# Editing a minibinder against a thioredoxin family protein

The starting design is a 91-residue helical minibinder that rests its first and third helices against its target, a thioredoxin family protein from Lactobacillaceae.

Target sequence: MNVINDKDIIVLGTGCPKCKKLSDNVQKVINDNNLKQSFTYLTDSVLMANLGIMSSPALIIHGNTVSTGKLLTSKEIVKLFQQNNIL

Starting design: PSLVMRFQLIFVHLSSITSRVNDFIENSKSLSTREKKELLEIFRGILILIFRILKRLAGNSPELQRMVDEQFRARMQDVREAVEEVERANQ

Backbone model:
């Protein structure tokens, strides 16, 4: 299954409060920077386990897991986007 | 599903449950700061007992023992962060 390559940016989680807050922060960074990259929030604990992701939520950029288990601030997300060629 | 996969799935759900319990306590409007910290300490104790069970279930597998230890530290850090947030919000 290669769903993690379907979007430029994915928040993968379990629907928990950290997951929702992270998704909101990612969306805000996208909007504030007028980014054209595709983004989605997925809830799928089996996919997380299959990927070896054991803390929710995960941020996935271009199919690579760049953060797990953290509620990233907008500033932290910007830094990850810069490191991963989105900004 | 393999035994490793079963542990991985449990850890995903423990991460989710920990976030939900922490959030519920942190955002309670009826609890004082002291009461929130007391409930977080009780929850920390419950997590310790859960991980004691998982350590037993991991048996003699060094891989599973390492996973359990890593996840235990991660869940303890989640509770510590919740306590810090409760203290910060009291400012």
């Amino acid at each position: 299954m290669n769903v993690i390559n379907d979007k430029d940016i994915i928040v993968l989680g379990t629907g928990c409060p950290k997951c929702k807050k992270l998704s909101d922060n990612v969306q805000k960074v996208i909007n504030d920077n007028n980014l054209k990259q595709s983004f989605t929030y997925l809830t799928d604990s089996v996919l997380m386990a299959n990927l070896g992701i054991m803390s929710s939520p995960a941020l996935i950029i271009h199919g690579n897991t760049v953060s797990t288990g953290k509620l990233l601030t907008s500033k932290e997300i910007v830094k990850l986007f810069q490191q991963n060629n989105i900004l | 599903p393999s035994l490793v996969m079963r542990f991985q799935l449990i850890f995903v759900h423990l991460s989710s449950i920990t976030s939900r319990v922490n959030d519920f306590i942190e955002n309670s409007k009826s609890l004082s700061t002291r009461e929130k910290k007391e409930l977080l300490e009780i929850f920390r104790g419950i997590l310790i007992l859960i991980f004691r069970i998982l350590k037993r279930l991991a048996g003699n597998s060094p891989e599973l023992q390492r996973m359990v230890d890593e996840q235990f530290r991660a869940r303890m850090q989640d509770v510590r962060e919740a306590v810090e947030e409760v203290e910060r919000a009291n400012q």

Helix 1 supplies most of the interface, reaching from the target's S45–S56 stretch to its T14–K21 segment. Helix 3 meets target M54, S55 and K18. All structures are models, and whether an edit raises, lowers or preserves binding is decided by computation, not measurement. Edits carry forward only where stated.

## Step 1

What does H13E, in helix 1, do?

Result: Predicted binding is about unchanged. Histidine grazes target S45, while glutamate forms a hydrogen bond to it without evident benefit.

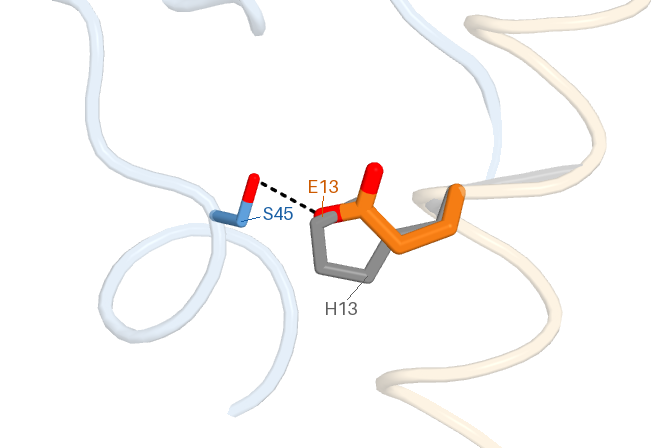
H13E beside target S45, with the old side chain gray, the new one orange and target residues blue. Dashes in these pictures mark polar contacts in a single prediction; the description keeps to bonds found in a majority of the models.

## Step 2

How does the charge reversal R75E, in helix 3, fare?

Result: It is expected to reduce affinity sharply. Arginine hydrogen-bonds to target S55, and with glutamate the binder cannot be placed reliably. A shorter, acidic side chain probably cannot supply that bond.

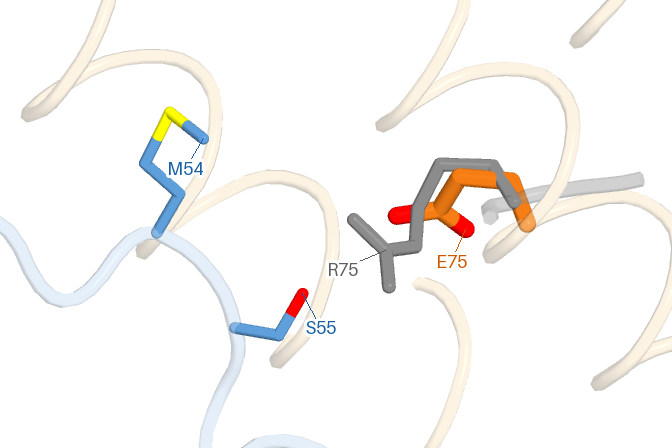
R75E with target M54 and S55.

## Step 3

Does M5I, early in helix 1, make a difference?

Result: Predicted binding holds steady. Methionine lies against target A49 and N50, which isoleucine only brushes, so close packing here seems dispensable.

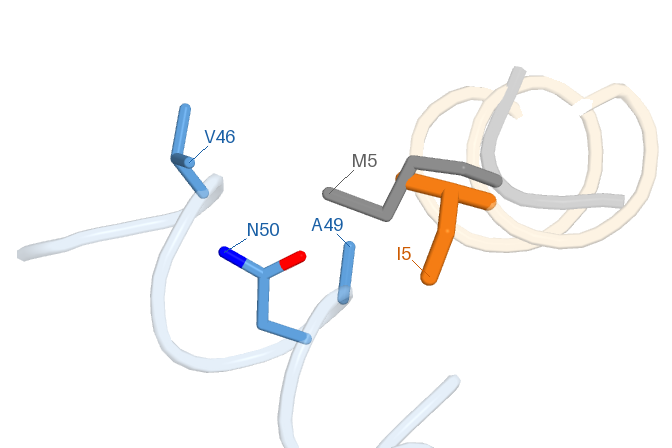
M5I with target V46, A49 and N50.

## Step 4

What follows from R20V in helix 1?

Result: It is expected neither to help nor to hurt. Arginine bonds to the backbone of target T14 and touches C16, whereas valine just reaches target P17. Arginine's contacts apparently bring little net benefit.

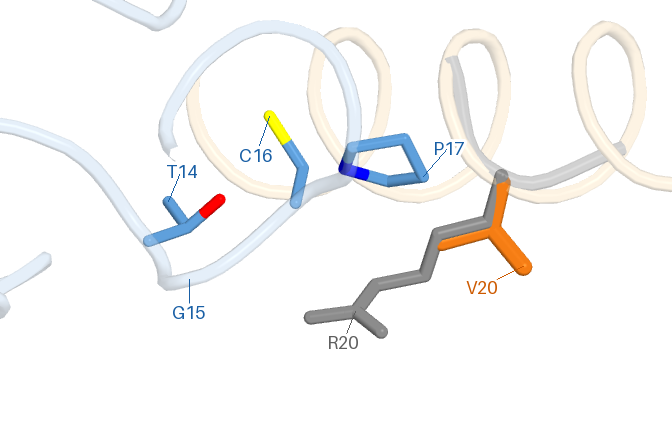
R20V beside target T14–P17.

## Step 5

What if S19R in helix 1 accompanies R75L in helix 3?

Result: The pair is predicted to weaken binding greatly. Binder S19 touches target C16 and hydrogen-bonds to the K18 backbone, while binder R75 bonds to target S55. The variant has no trustworthy binding arrangement. Arginine may crowd serine's site, and leucine's side chain cannot hydrogen-bond, but the effects cannot be separated.

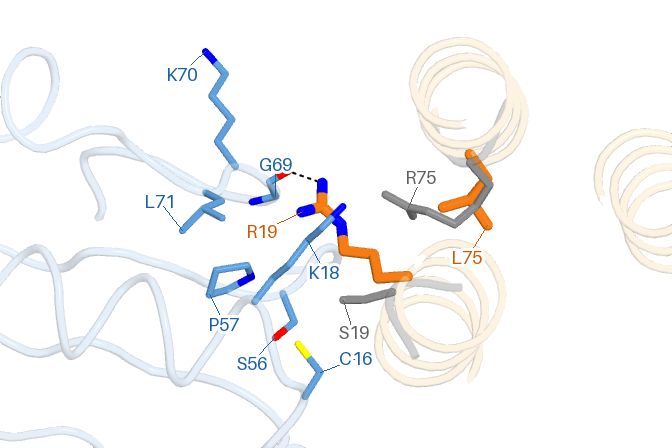
S19R and R75L with target residues including C16, K18 and S56.

## Step 6

How does the design respond to D78N in helix 3?

Result: It is far inferior by the score. Aspartate forms a salt bridge with target K18, which the similarly sized but neutral asparagine scarcely contacts. Binder S19 also loses its bond to that lysine's backbone, suggesting that the charge pair steadies neighbouring contacts.

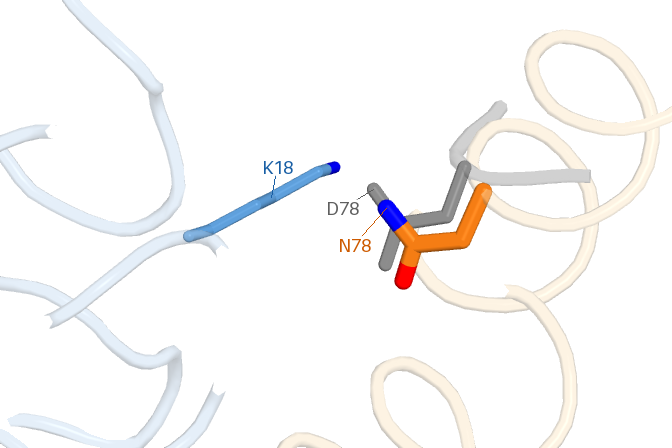
D78N with target K18.

## Step 7

What comes of combining V12I in helix 1 with F72H in helix 3?

Result: Predicted binding is improved, and both edits carry forward. Isoleucine keeps valine's contacts with target S45, M48 and M54 and adds A49 and I53, although binder L9 leaves target V46. Neither residue at binder position 72 contacts the target consistently. Fuller hydrophobic packing is a plausible cause, but neither edit is tested alone.

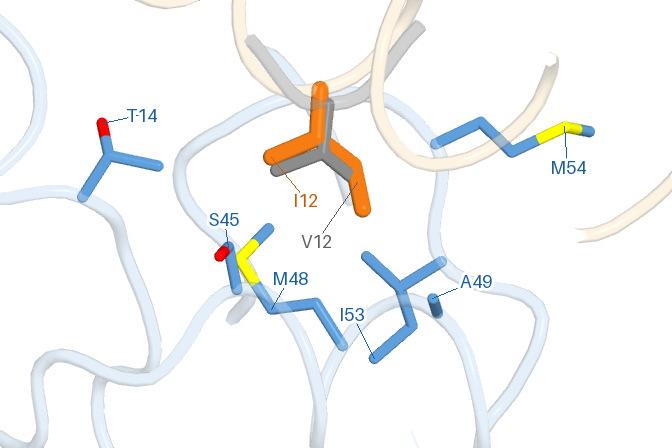
V12I among target S45, M48, A49, I53 and M54.

## Step 8

What happens with Q8G and R20P together in helix 1?

Result: They are expected to hurt badly. In the best design so far, Q8 touches target M54, while R20 bonds to the target's G15 backbone and touches P17. The variant yields no dependable model of the complex. Glycine and proline both tend to destabilize helices, so either could be responsible.

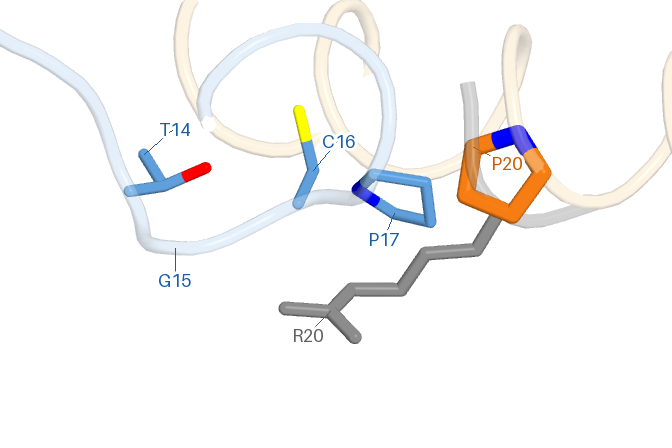
R20P beside target T14–P17.

## Step 9

Does L14I, in helix 1, alter the prediction?

Result: Expected affinity stays about level. Neither side chain makes lasting contact with the target, and the swap preserves size and hydrophobicity.

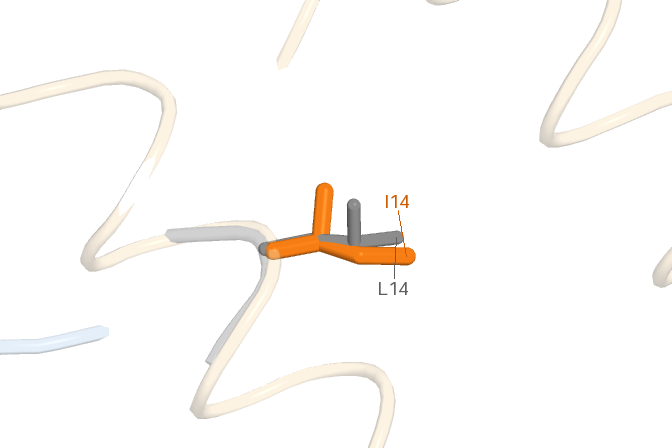
L14I, with no target residue near enough to draw.

## Step 10

What is the effect of R20H in helix 1?

Result: It is predicted to strengthen binding and is kept. Histidine gives up arginine's bond to the target's G15 backbone and rests against C16 as well as P17. Its compact ring may fit this surface better than flexible arginine or the smaller valine.

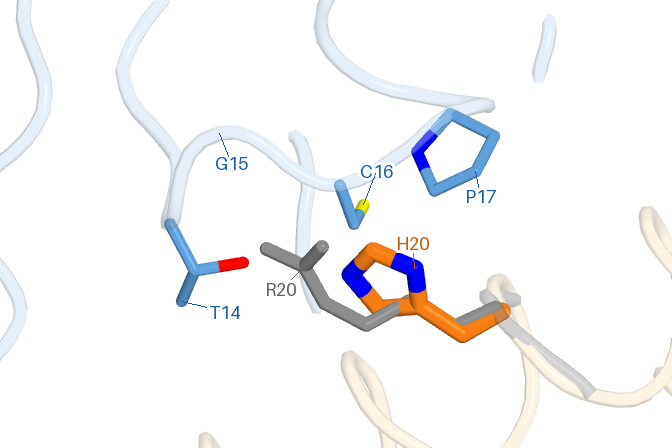
R20H beside target T14–P17.

## Step 11

How does S16I, in helix 1, compare with the best design so far?

Result: Predicted binding is greatly reduced. Serine sits against target T14 and hydrogen-bonds to it; with isoleucine, the binder's placement becomes uncertain. The missing hydroxyl, the added bulk or both may be to blame.

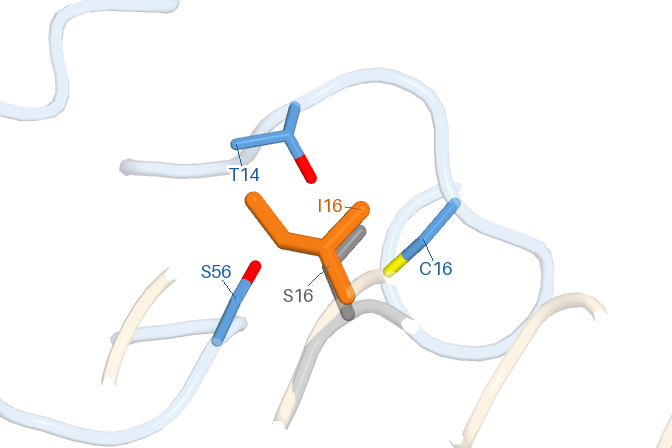
S16I with target T14, C16 and S56.

## Step 12

What does an aromatic ring do in helix 1, through M5F?

Result: The design is comparable by the score. Phenylalanine contacts target A49 as methionine does, and binder I12 loses touch with target S45 at no apparent cost.

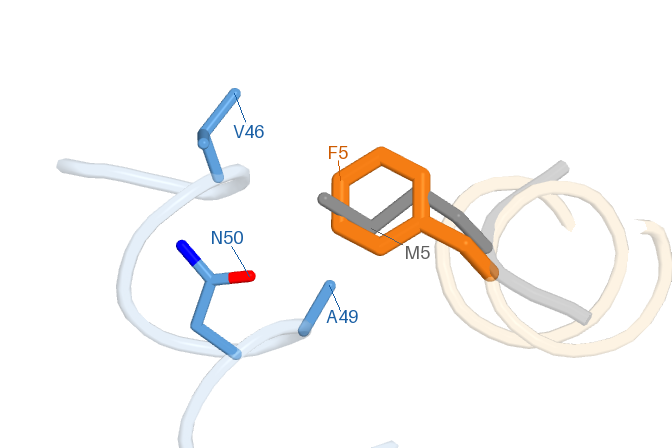
M5F with target V46, A49 and N50.

## Step 13

Where does S19D, in helix 1, leave the design?

Result: Predicted affinity hardly moves. Aspartate retains serine's contact with target C16 and bond to the K18 backbone, and adds packing against P17 and K18. The contacts do not explain why this brings no gain.

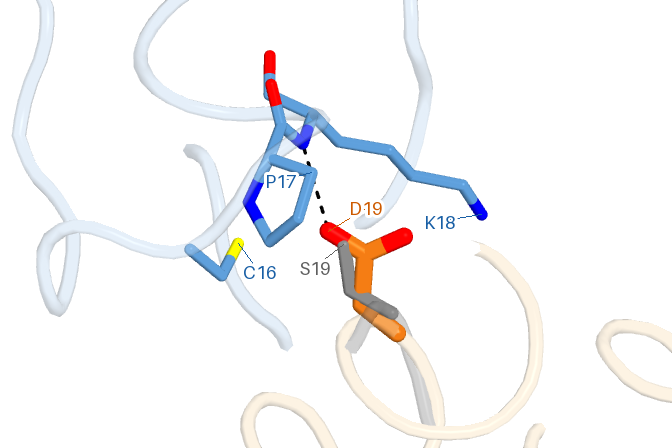
S19D with target C16, P17 and K18.

## Step 14

How does Q8R, in helix 1, turn out?

Result: It is expected to enhance affinity and carries forward. Arginine keeps glutamine's contacts with target A49 and M54, reaches G52 and hydrogen-bonds to the A49 backbone. Meanwhile, binder M5 regains target N50, and binder L9 loses target S45. Arginine's length probably brings a donor within reach of the backbone carbonyl.

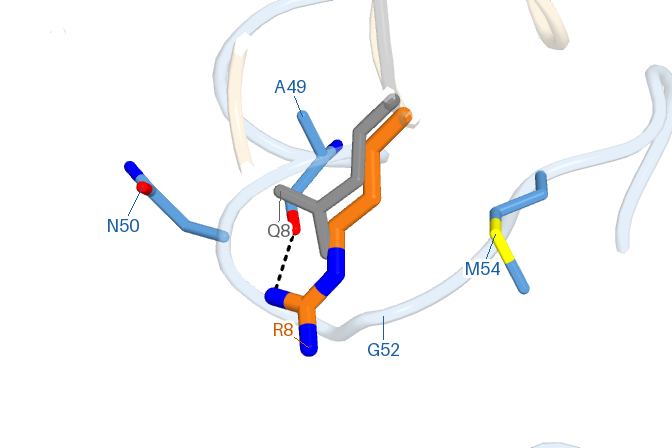
Q8R with target A49, N50, G52 and M54.

## Step 15

What does S16F do in helix 1?

Result: It is predicted to weaken binding severely. Phenylalanine lies against target T14 and C16 but lacks serine's hydrogen bond to T14. Together with S16I, this suggests that the site needs a small, polar side chain.

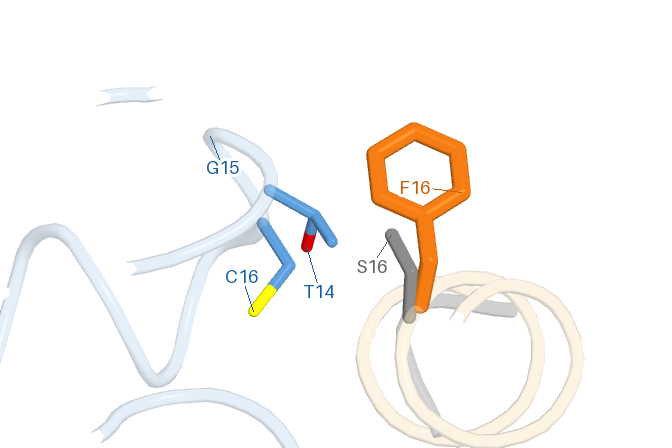
S16F with target T14, G15 and C16.

## Step 16

Does removing a charge from helix 1 with E26L matter?

Result: Predicted binding is essentially unchanged. Neither residue has a persistent partner on the target, which probably explains the tolerance.

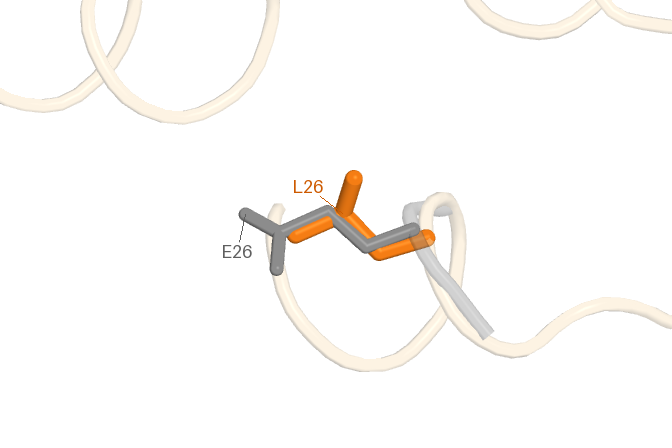
E26L, with no target residue near enough to draw.

## Step 17

How do R8W and S19L, both in helix 1, fare together?

Result: The variant is far inferior by the score. Binder R8 and S19 bond to the backbones of target A49 and K18, respectively, and no reliable complex emerges once they are replaced. Lost hydrogen bonds or crowding at either site could account for this.

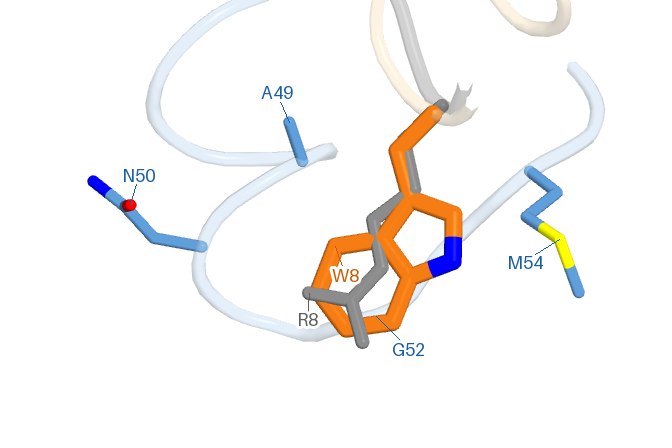
R8W with target A49, N50, G52 and M54.

## Step 18

What does H13E do when repeated on the best design so far?

Result: Once more, expected affinity is about the same. Both side chains only skim target S45, so this helix 1 position appears peripheral.

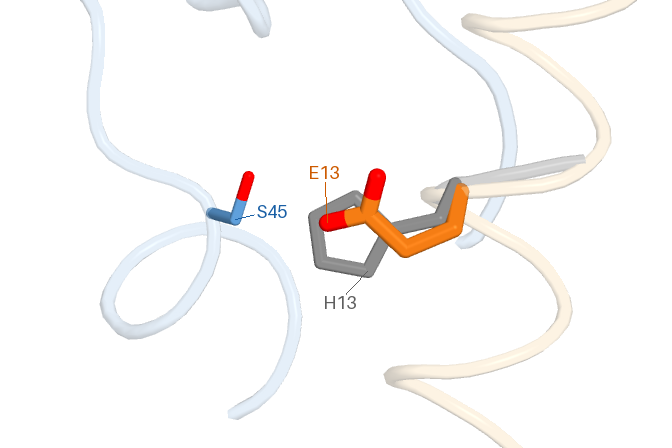
H13E with target S45.

## The final design and what the target wants

The best design overall carries Q8R, V12I, R20H and F72H. It is far superior to the start by the score, and its interface is predicted with confidence.

Final design: PSLVMRFRLIFIHLSSITSHVNDFIENSKSLSTREKKELLEIFRGILILIFRILKRLAGNSPELQRMVDEQHRARMQDVREAVEEVERANQ

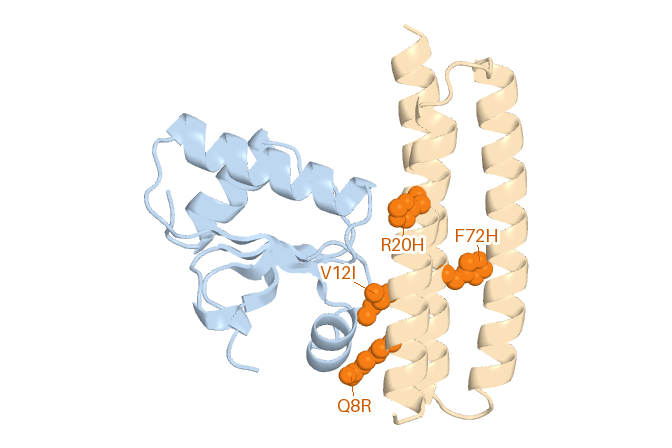
The final complex, with the target pale blue, the binder pale orange and side chains that differ from the start as orange spheres.

Against the target's M48–M54 patch, the predictions favor a long hydrogen-bond donor, arginine, at binder position 8 and a branched hydrophobic residue at 12, though isoleucine's gain is seen only alongside F72H. Binder F11, M67 and Q71 complete the packing around target M54 but are untested.

Along target T14–K21, they favor serine at binder position 16, a small hydrogen-bonding residue such as serine or aspartate at 19, and histidine at 20. Binder D23, also untested, forms a salt bridge with target K21. On helix 3, they favor keeping R75 to bond with target S55 and the negative D78 to pair with target K18.

Binder positions 5, 13, 14 and 26 tolerate the edits tried. The predictions argue against bulky hydrophobic residues at 16, charge reversal at 75 and charge loss at 78. Paired edits also cast doubt, less conclusively, on large side chains at 19, glycine or tryptophan at 8, proline at 20 and leucine at 75.